Minibinder edits against a hemerythrin-like protein

The starting design was a 67-residue minibinder that laid two helices and an N-terminal loop against a hemerythrin-like domain-containing protein from a BD1-7 clade bacterium.

Target sequence: MLHHGQIEVNSVVAIIDELKQDHRAMAALLVQLQRKAQNAQTPEHLNSLRVLLDEIVAFSDGIHHYMEEQVMNCLLSTENAGDYKSVLYHMIEDHQILDDLAELVYAQIDRGDRTGFRAALIRSADRFVKHHLQHADNEQKKLFFYAERHLTDEQWHALDIKKAAFLAGNFSESA

Starting binder: RRRRFFHINAPTYELYRAILSIFVAHLDDNDDDDDDDDDSAAAFLAFLAFLRVLRRLAADAARRRRR

The two are predicted to dock like this:
Amino acid sequence: MLHHGQIEVNSVVAIIDELKQDHRAMAALLVQLQRKAQNAQTPEHLNSLRVLLDEIVAFSDGIHHYMEEQVMNCLLSTENAGDYKSVLYHMIEDHQILDDLAELVYAQIDRGDRTGFRAALIRSADRFVKHHLQHADNEQKKLFFYAERHLTDEQWHALDIKKAAFLAGNFSESA
Amino acid sequence: RRRRFFHINAPTYELYRAILSIFVAHLDDNDDDDDDDDDSAAAFLAFLAFLRVLRRLAADAARRRRR
Repeated sequence: MLHHGQIEVNSVVAIIDELKQDHRAMAALLVQLQRKAQNAQTPEHLNSLRVLLDEIVAFSDGIHHYMEEQVMNCLLSTENAGDYKSVLYHMIEDHQILDDLAELVYAQIDRGDRTGFRAALIRSADRFVKHHLQHADNEQKKLFFYAERHLTDEQWHALDIKKAAFLAGNFSESA
Repeated sequence: RRRRFFHINAPTYELYRAILSIFVAHLDDNDDDDDDDDDSAAAFLAFLAFLRVLRRLAADAARRRRR
């Protein structure tokens, strides 16, 4: 028996803390991406920008968005998902929108030699960065808040199991 | 439904978490102007090195998905 309610380890804290930590690092990378897009003039600059964009996308698509979607799916499966269901679906849709916005930035990088490409590159990078930051802010204020209030200890344990399965190479997006 | 996730094994993820934790802690210390920031520079370089690993893993997965 732990000291009558004292808990040294809390799976809620670990998963949410990791996702918040990811958001702070991601914000730093996004600011760098925006700056690099504004300063991209040479093929070497465009290659550096592509590498950074690849890194941001890999950072978010590795485990970060996967775990967020598992938390969202867990909340959606509760019988009392009512008022926050639409918000959760919009946040899942945001992951797709961010992928689409990244593809627009890649397209401008790939065109990197035509009249007006710098303005289009800067605009597409700006849209990607701003939407990404807004999406992360919405998750901080809404998703993590809902999860901390509405998920039970049993559900948090199930999310830990899903994370361990993902890291073992055994993961499913259904069920 | 698009699949974009790629596999990261547990030892790699544990390293990722350790590096990221140090890097994020130094982001908050940036305005304090601590002259003994060799650890901050090392944390940033470690984070950049790890991002290159993530980039490679993601590129391999994306190539397989296009098949």

The binder's first helix ran along target E18 to A28, and its second covered target L29 and V51 to F59. Between them, binder Y16, L20, F47, L51 and L54 surrounded target F59. The loop reached toward target D61 to E69 and the target's C-terminal stretch. All structures and effects described here came from models, with no experimental testing. Each mutant was built on, and compared with, the best design so far, called the incumbent.

The first mutant was F6L/R55Q. Binder F6 had rested on target A58, D61 and G62, while binder R55 lay against target V51, D54 and E55, forming a salt bridge with D54. Where these edits were made, predicted affinity fell sharply. The binder could not be placed reliably, so its new contacts were unknown. Losing a flat ring, a charge pair or both may have been responsible.

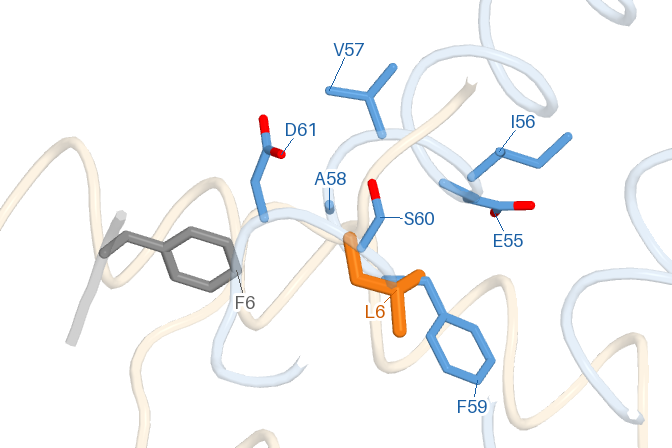
F6L laid onto the earlier pose near target A58, F59 and D61, with the old side chain gray, the new one orange and target residues blue. Throughout, dashed lines are the polar contacts of just the one model drawn; the text goes by what most predictions agree on, which may be fewer bonds.

In F5Y/Y16K, binder F5 had touched target H65, Y66 and E173, and binder Y16 had hydrogen-bonded to target D22 while leaning on F59. With this pair, modelled binding weakened greatly. Again no trustworthy pose emerged. Lysine could in principle pair with D22 but has no ring to offer F59, and the added hydroxyl at position 5 may also have fitted poorly.

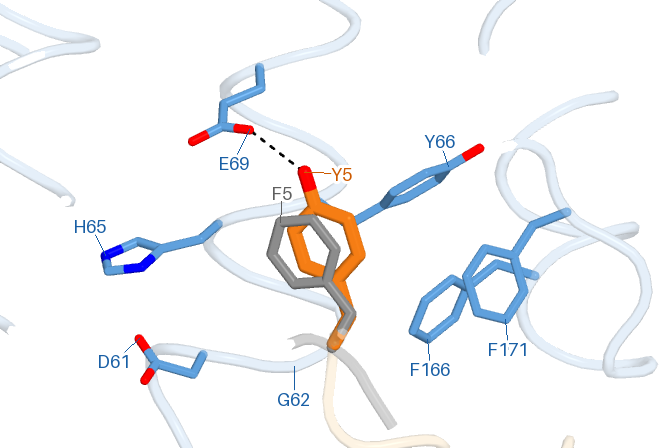
F5Y beside target H65, Y66, E69 and F171.

A18R/L20I changed binder A18, which had no lasting target contact, and binder L20, which sat against target Q21, D22, A25 and F59. The pair was notable for improving predicted binding, and it became the incumbent. Binder I20 kept Q21 and F59, R18 stayed off the interface, and F5 picked up target D61. Isoleucine may have fitted better beside F59, or arginine may have suited the acidic target from a distance, but the two were not separated.

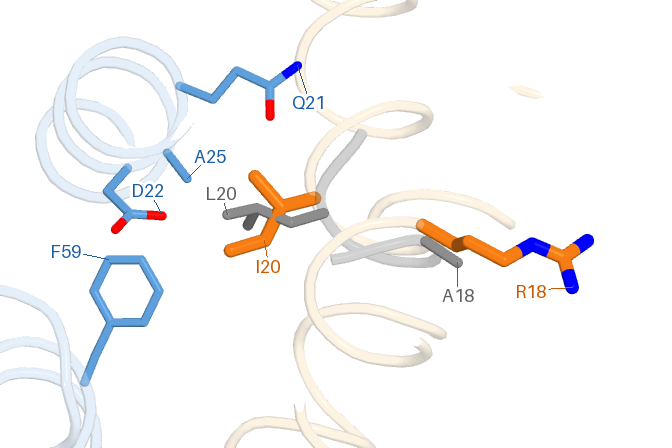
L20I and A18R, with target Q21, D22, A25 and F59.

R3L/I8V altered the loop, where binder R3 touched target E173 and binder I8 grazed target I63, F166 and L167. Modeling suggested that the binder lost much of its affinity. Binder L3 still touched E173, V8 no longer reached I63, and F5 left target D61 as the loop gained backbone hydrogen bonds to E173. Removing a positive charge near acidic residues was a plausible cost, although the shorter valine could have contributed.

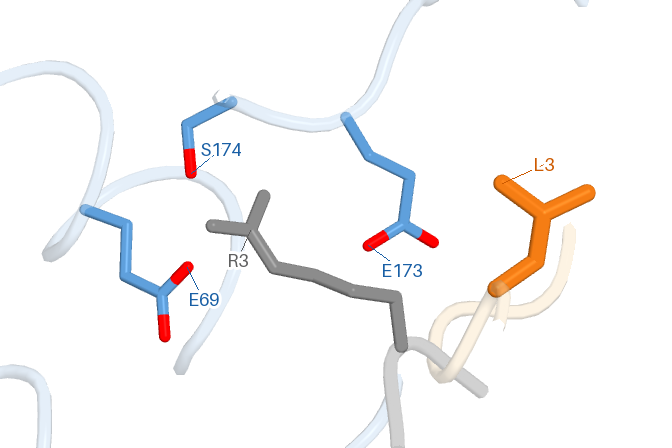
R3L near target E69, E173 and S174.

R3L/R17Q paired the same loop edit with a change at binder R17, which touched target E18, hydrogen-bonded to its backbone and formed a salt bridge with D22. Where both arginines were replaced, computed affinity dropped steeply. Binder L3 had no steady contact, and Q17 merely rested on E18. A shorter, neutral amide probably could not stand in for arginine between these acidic residues.

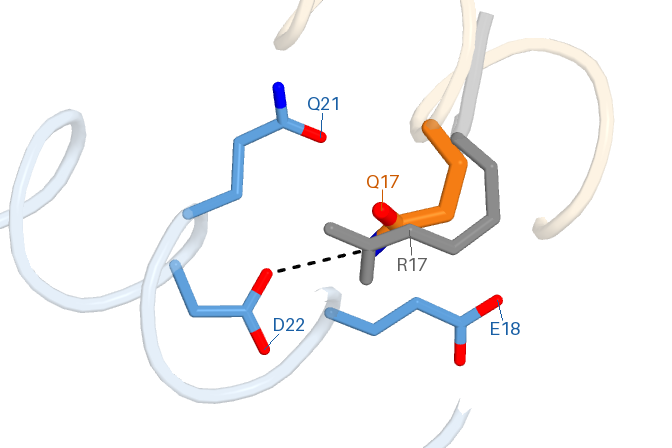
R17Q with target E18, Q21 and D22.

Y16F/L27M removed the hydroxyl through which binder Y16 bonded to target D22 and replaced binder L27, which only brushed target R24. With these edits, predicted binding became far weaker. Binder F16 stayed on target F59 but lost D22, while M27 reached target A28. The result suggested that the hydroxyl mattered as well as the ring, though methionine's share was unknown.

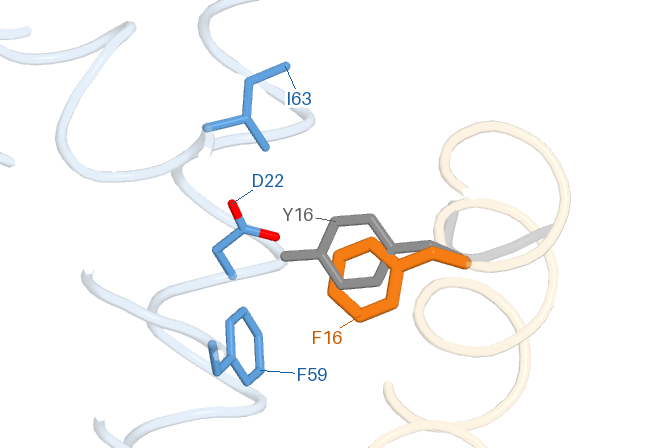
Y16F with target D22, F59 and I63.

L27I/F50L changed that lightly touching binder L27 along with binder F50, which had no steady contact. This pair proved of interest because it strengthened modelled binding, and it became the incumbent, carrying A18R/L20I with it. Binder I27 only skimmed target R24 and A28, and L50 remained off the interface. The larger change was in the loop, where binder R3 left target E173 and now formed salt bridges with D61, E69 and D99, also hydrogen-bonding to H65 and the backbone of H95. That arrangement may have supplied the gain, but the edited residues' own contacts did not explain it.

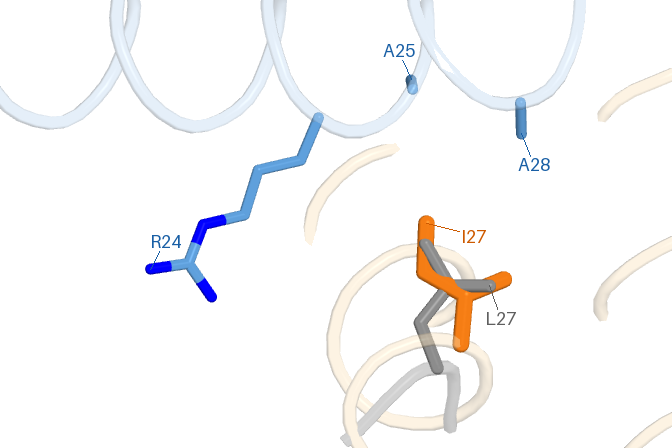
L27I with target R24, A25 and A28.

R3L/A10L replaced binder R3 in this acidic site and enlarged binder A10, which grazed target L167. The models indicated a large loss of affinity. The pose shifted, binder L3 had no lasting contact, and L10 still only grazed L167. Binder F5 and F6 both left target D61, consistent with the arginine having held the loop in place.

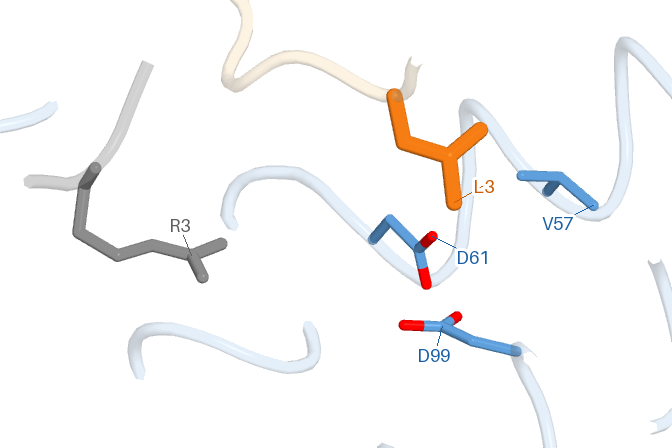
R3L near target V57, D61 and D99, with the old binder laid onto the new pose.

R3L/R67Q combined removal of binder R3 from the acidic site with an edit to the binder's terminal R67, which made no steady contact. Where these edits were made, predicted affinity declined steeply. Neither new residue engaged the target, and binder F6 lost target A58 and D61. Since position 67 lay off the interface, R3L was the likelier cause, though both edits removed positive charge.

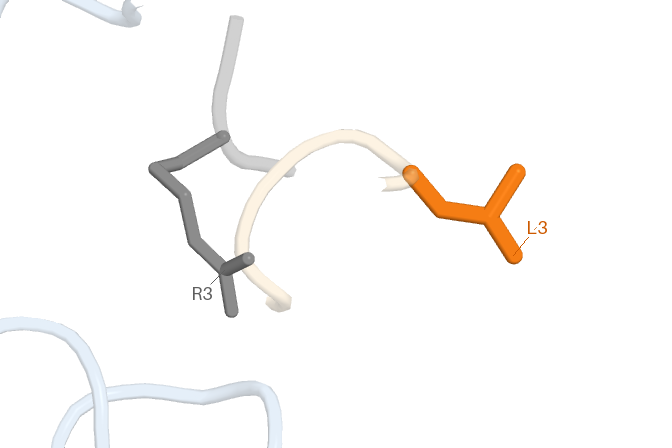
R3L with the old binder laid onto the new pose and no target residue close enough to draw.

R3L/R17Q was then made on the updated incumbent, where binder R3 paired with target D61, E69 and D99 and binder R17 with target D22. With both edits, computed binding weakened drastically. No dependable pose was found, plausibly because salt bridges were removed from two separate patches at once.

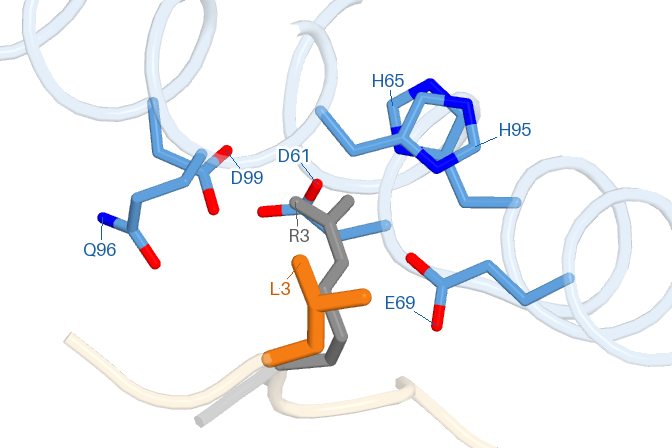
R3L with target D61, H65, E69, H95 and D99.

H26A/A42R changed one residue in each binder helix, neither in steady contact with the target. The pair deserved attention because it greatly impaired predicted binding. Both new residues also stayed off the interface, yet binder R3 lost its links to target D61 and H65. Local contacts did not account for this, and an indirect effect on the binder's shape was only a possibility.

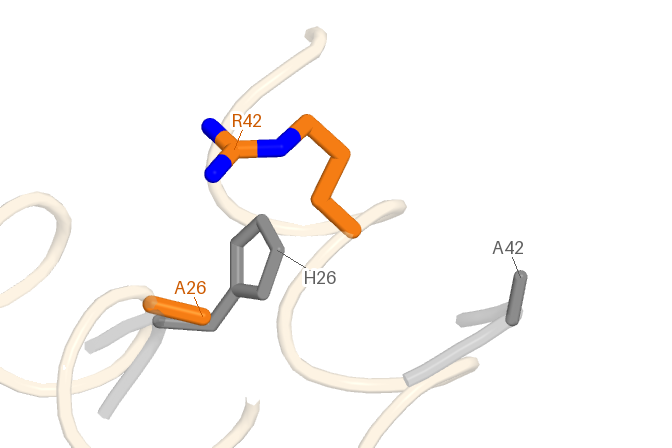
H26A and A42R, with no target residue close enough to draw.

F6L/S21A replaced binder F6, on target A58, D61 and G62, and binder S21, at the edge of target Q21. Modeling suggested that the binder gave up much of its affinity. Binder L6 kept A58 and made a backbone-to-backbone hydrogen bond with D61 but lost G62, while A21 still just brushed Q21. Glycine leaves a helix surface exposed, and a flat ring probably covered it better than leucine could.

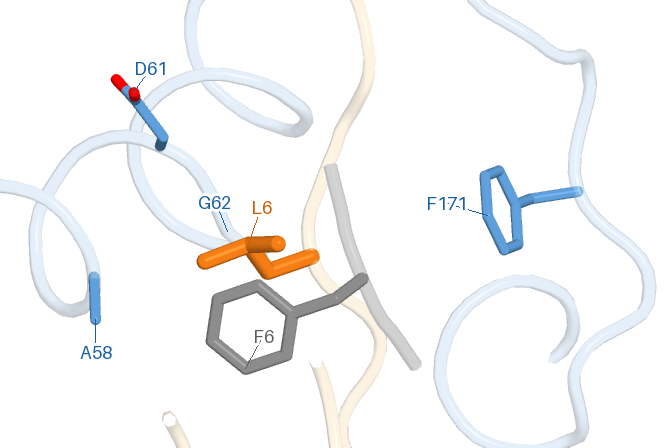
F6L with target A58, D61, G62 and F171.

R17K/R52L kept the charge of binder R17, which spanned target E18 and D22, and replaced binder R52, in slight contact with target E55. Where these edits were made, modelled affinity fell a long way. Binder K17 formed a salt bridge with E18 but lost D22 and the backbone hydrogen bond, and it sat near the like charge of target K163. Binder L52 made no steady contact. Arginine's broad guanidinium group seemed to matter beyond its charge, though R52L could have shared the cost.

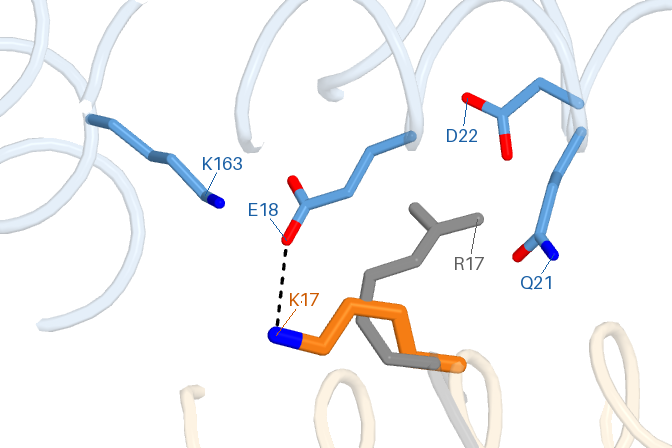
R17K with target E18, Q21, D22 and K163.

F6L/D28N again took the binder's ring from target A58, D61 and G62, and neutralized binder D28, the salt-bridge partner of target R24. With this pair, predicted binding weakened, though less severely than with F6L/S21A. Binder L6 again held A58 and the D61 backbone without covering G62, and N28 kept a hydrogen bond to R24. The recurring loss with F6L pointed to the ring, leaving the value of the charge at position 28 unresolved.

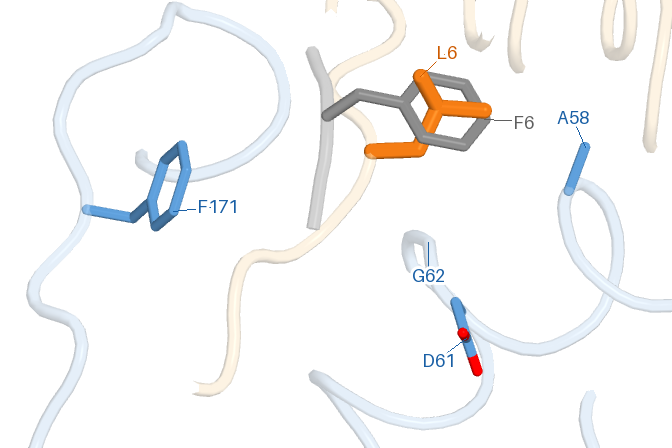
F6L beside target A58, D61, G62 and F171.

L51F/R55K altered the second helix, where binder L51 nestled among target L29, E55 and F59, and binder R55 lay along target V51, D54 and E55. These edits were notable for severely impairing computed binding. Binder F51 touched only E55, and K55 lost the D54 salt bridge, barely reaching E55. The ring may have been too bulky for leucine's place, and lysine may have lacked the necessary reach.

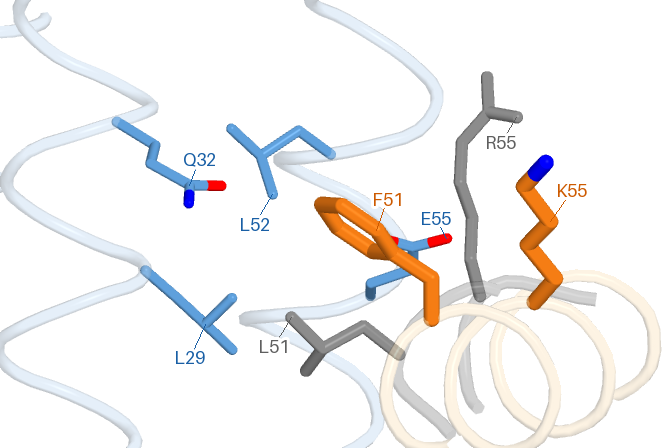
L51F and R55K near target L29, Q32, L52 and E55, with the old binder laid onto the new pose.

The best design overall was A18R/L20I/L27I/F50L, which was predicted to bind better than the start and had a confidently modelled interface.

Final binder: RRRRFFHINAPTYELYRRIISIFVAHIDDNDDDDDDDDDSAAAFLAFLALLRVLRRLAADAARRRRR

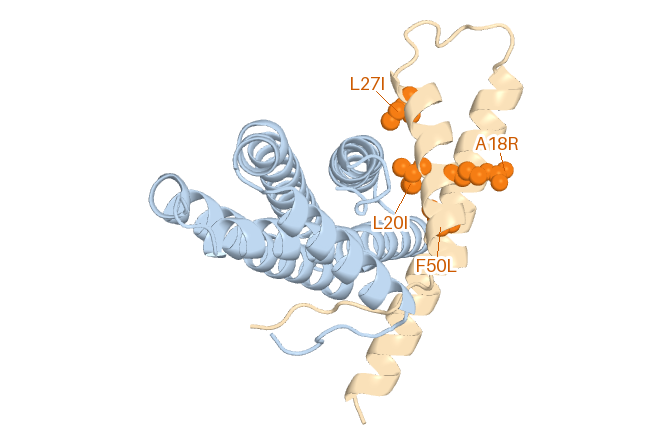
The final complex, with the target pale blue, the binder pale orange and side chains that differ from the start as orange spheres.

Overall, the predictions favored a nonpolar core around target F59 and L29, flanked by complementary charges. Binder I20, F47, L51 and L54 formed that core, and Y16 offered both a ring to target F59 and a hydroxyl to D22. The target's acidic patches suited arginine: binder R3 at D61, E69 and D99, R17 at E18 and D22, and R55 at D54. Binder D28 paired with target R24. In the loop, the models preferred phenylalanine at binder position 6 over target G62, with F5 against target H65 and Y66. Binder H7 and Y13 held the region around target L167 but were never varied.

The predictions argued against neutralizing those arginines, swapping R17 or R55 for lysine, shrinking F6, removing the Y16 hydroxyl or enlarging L51. Positions away from the interface were not reliably safe to edit either. Because every mutant carried two edits, each single-position preference remained an inference.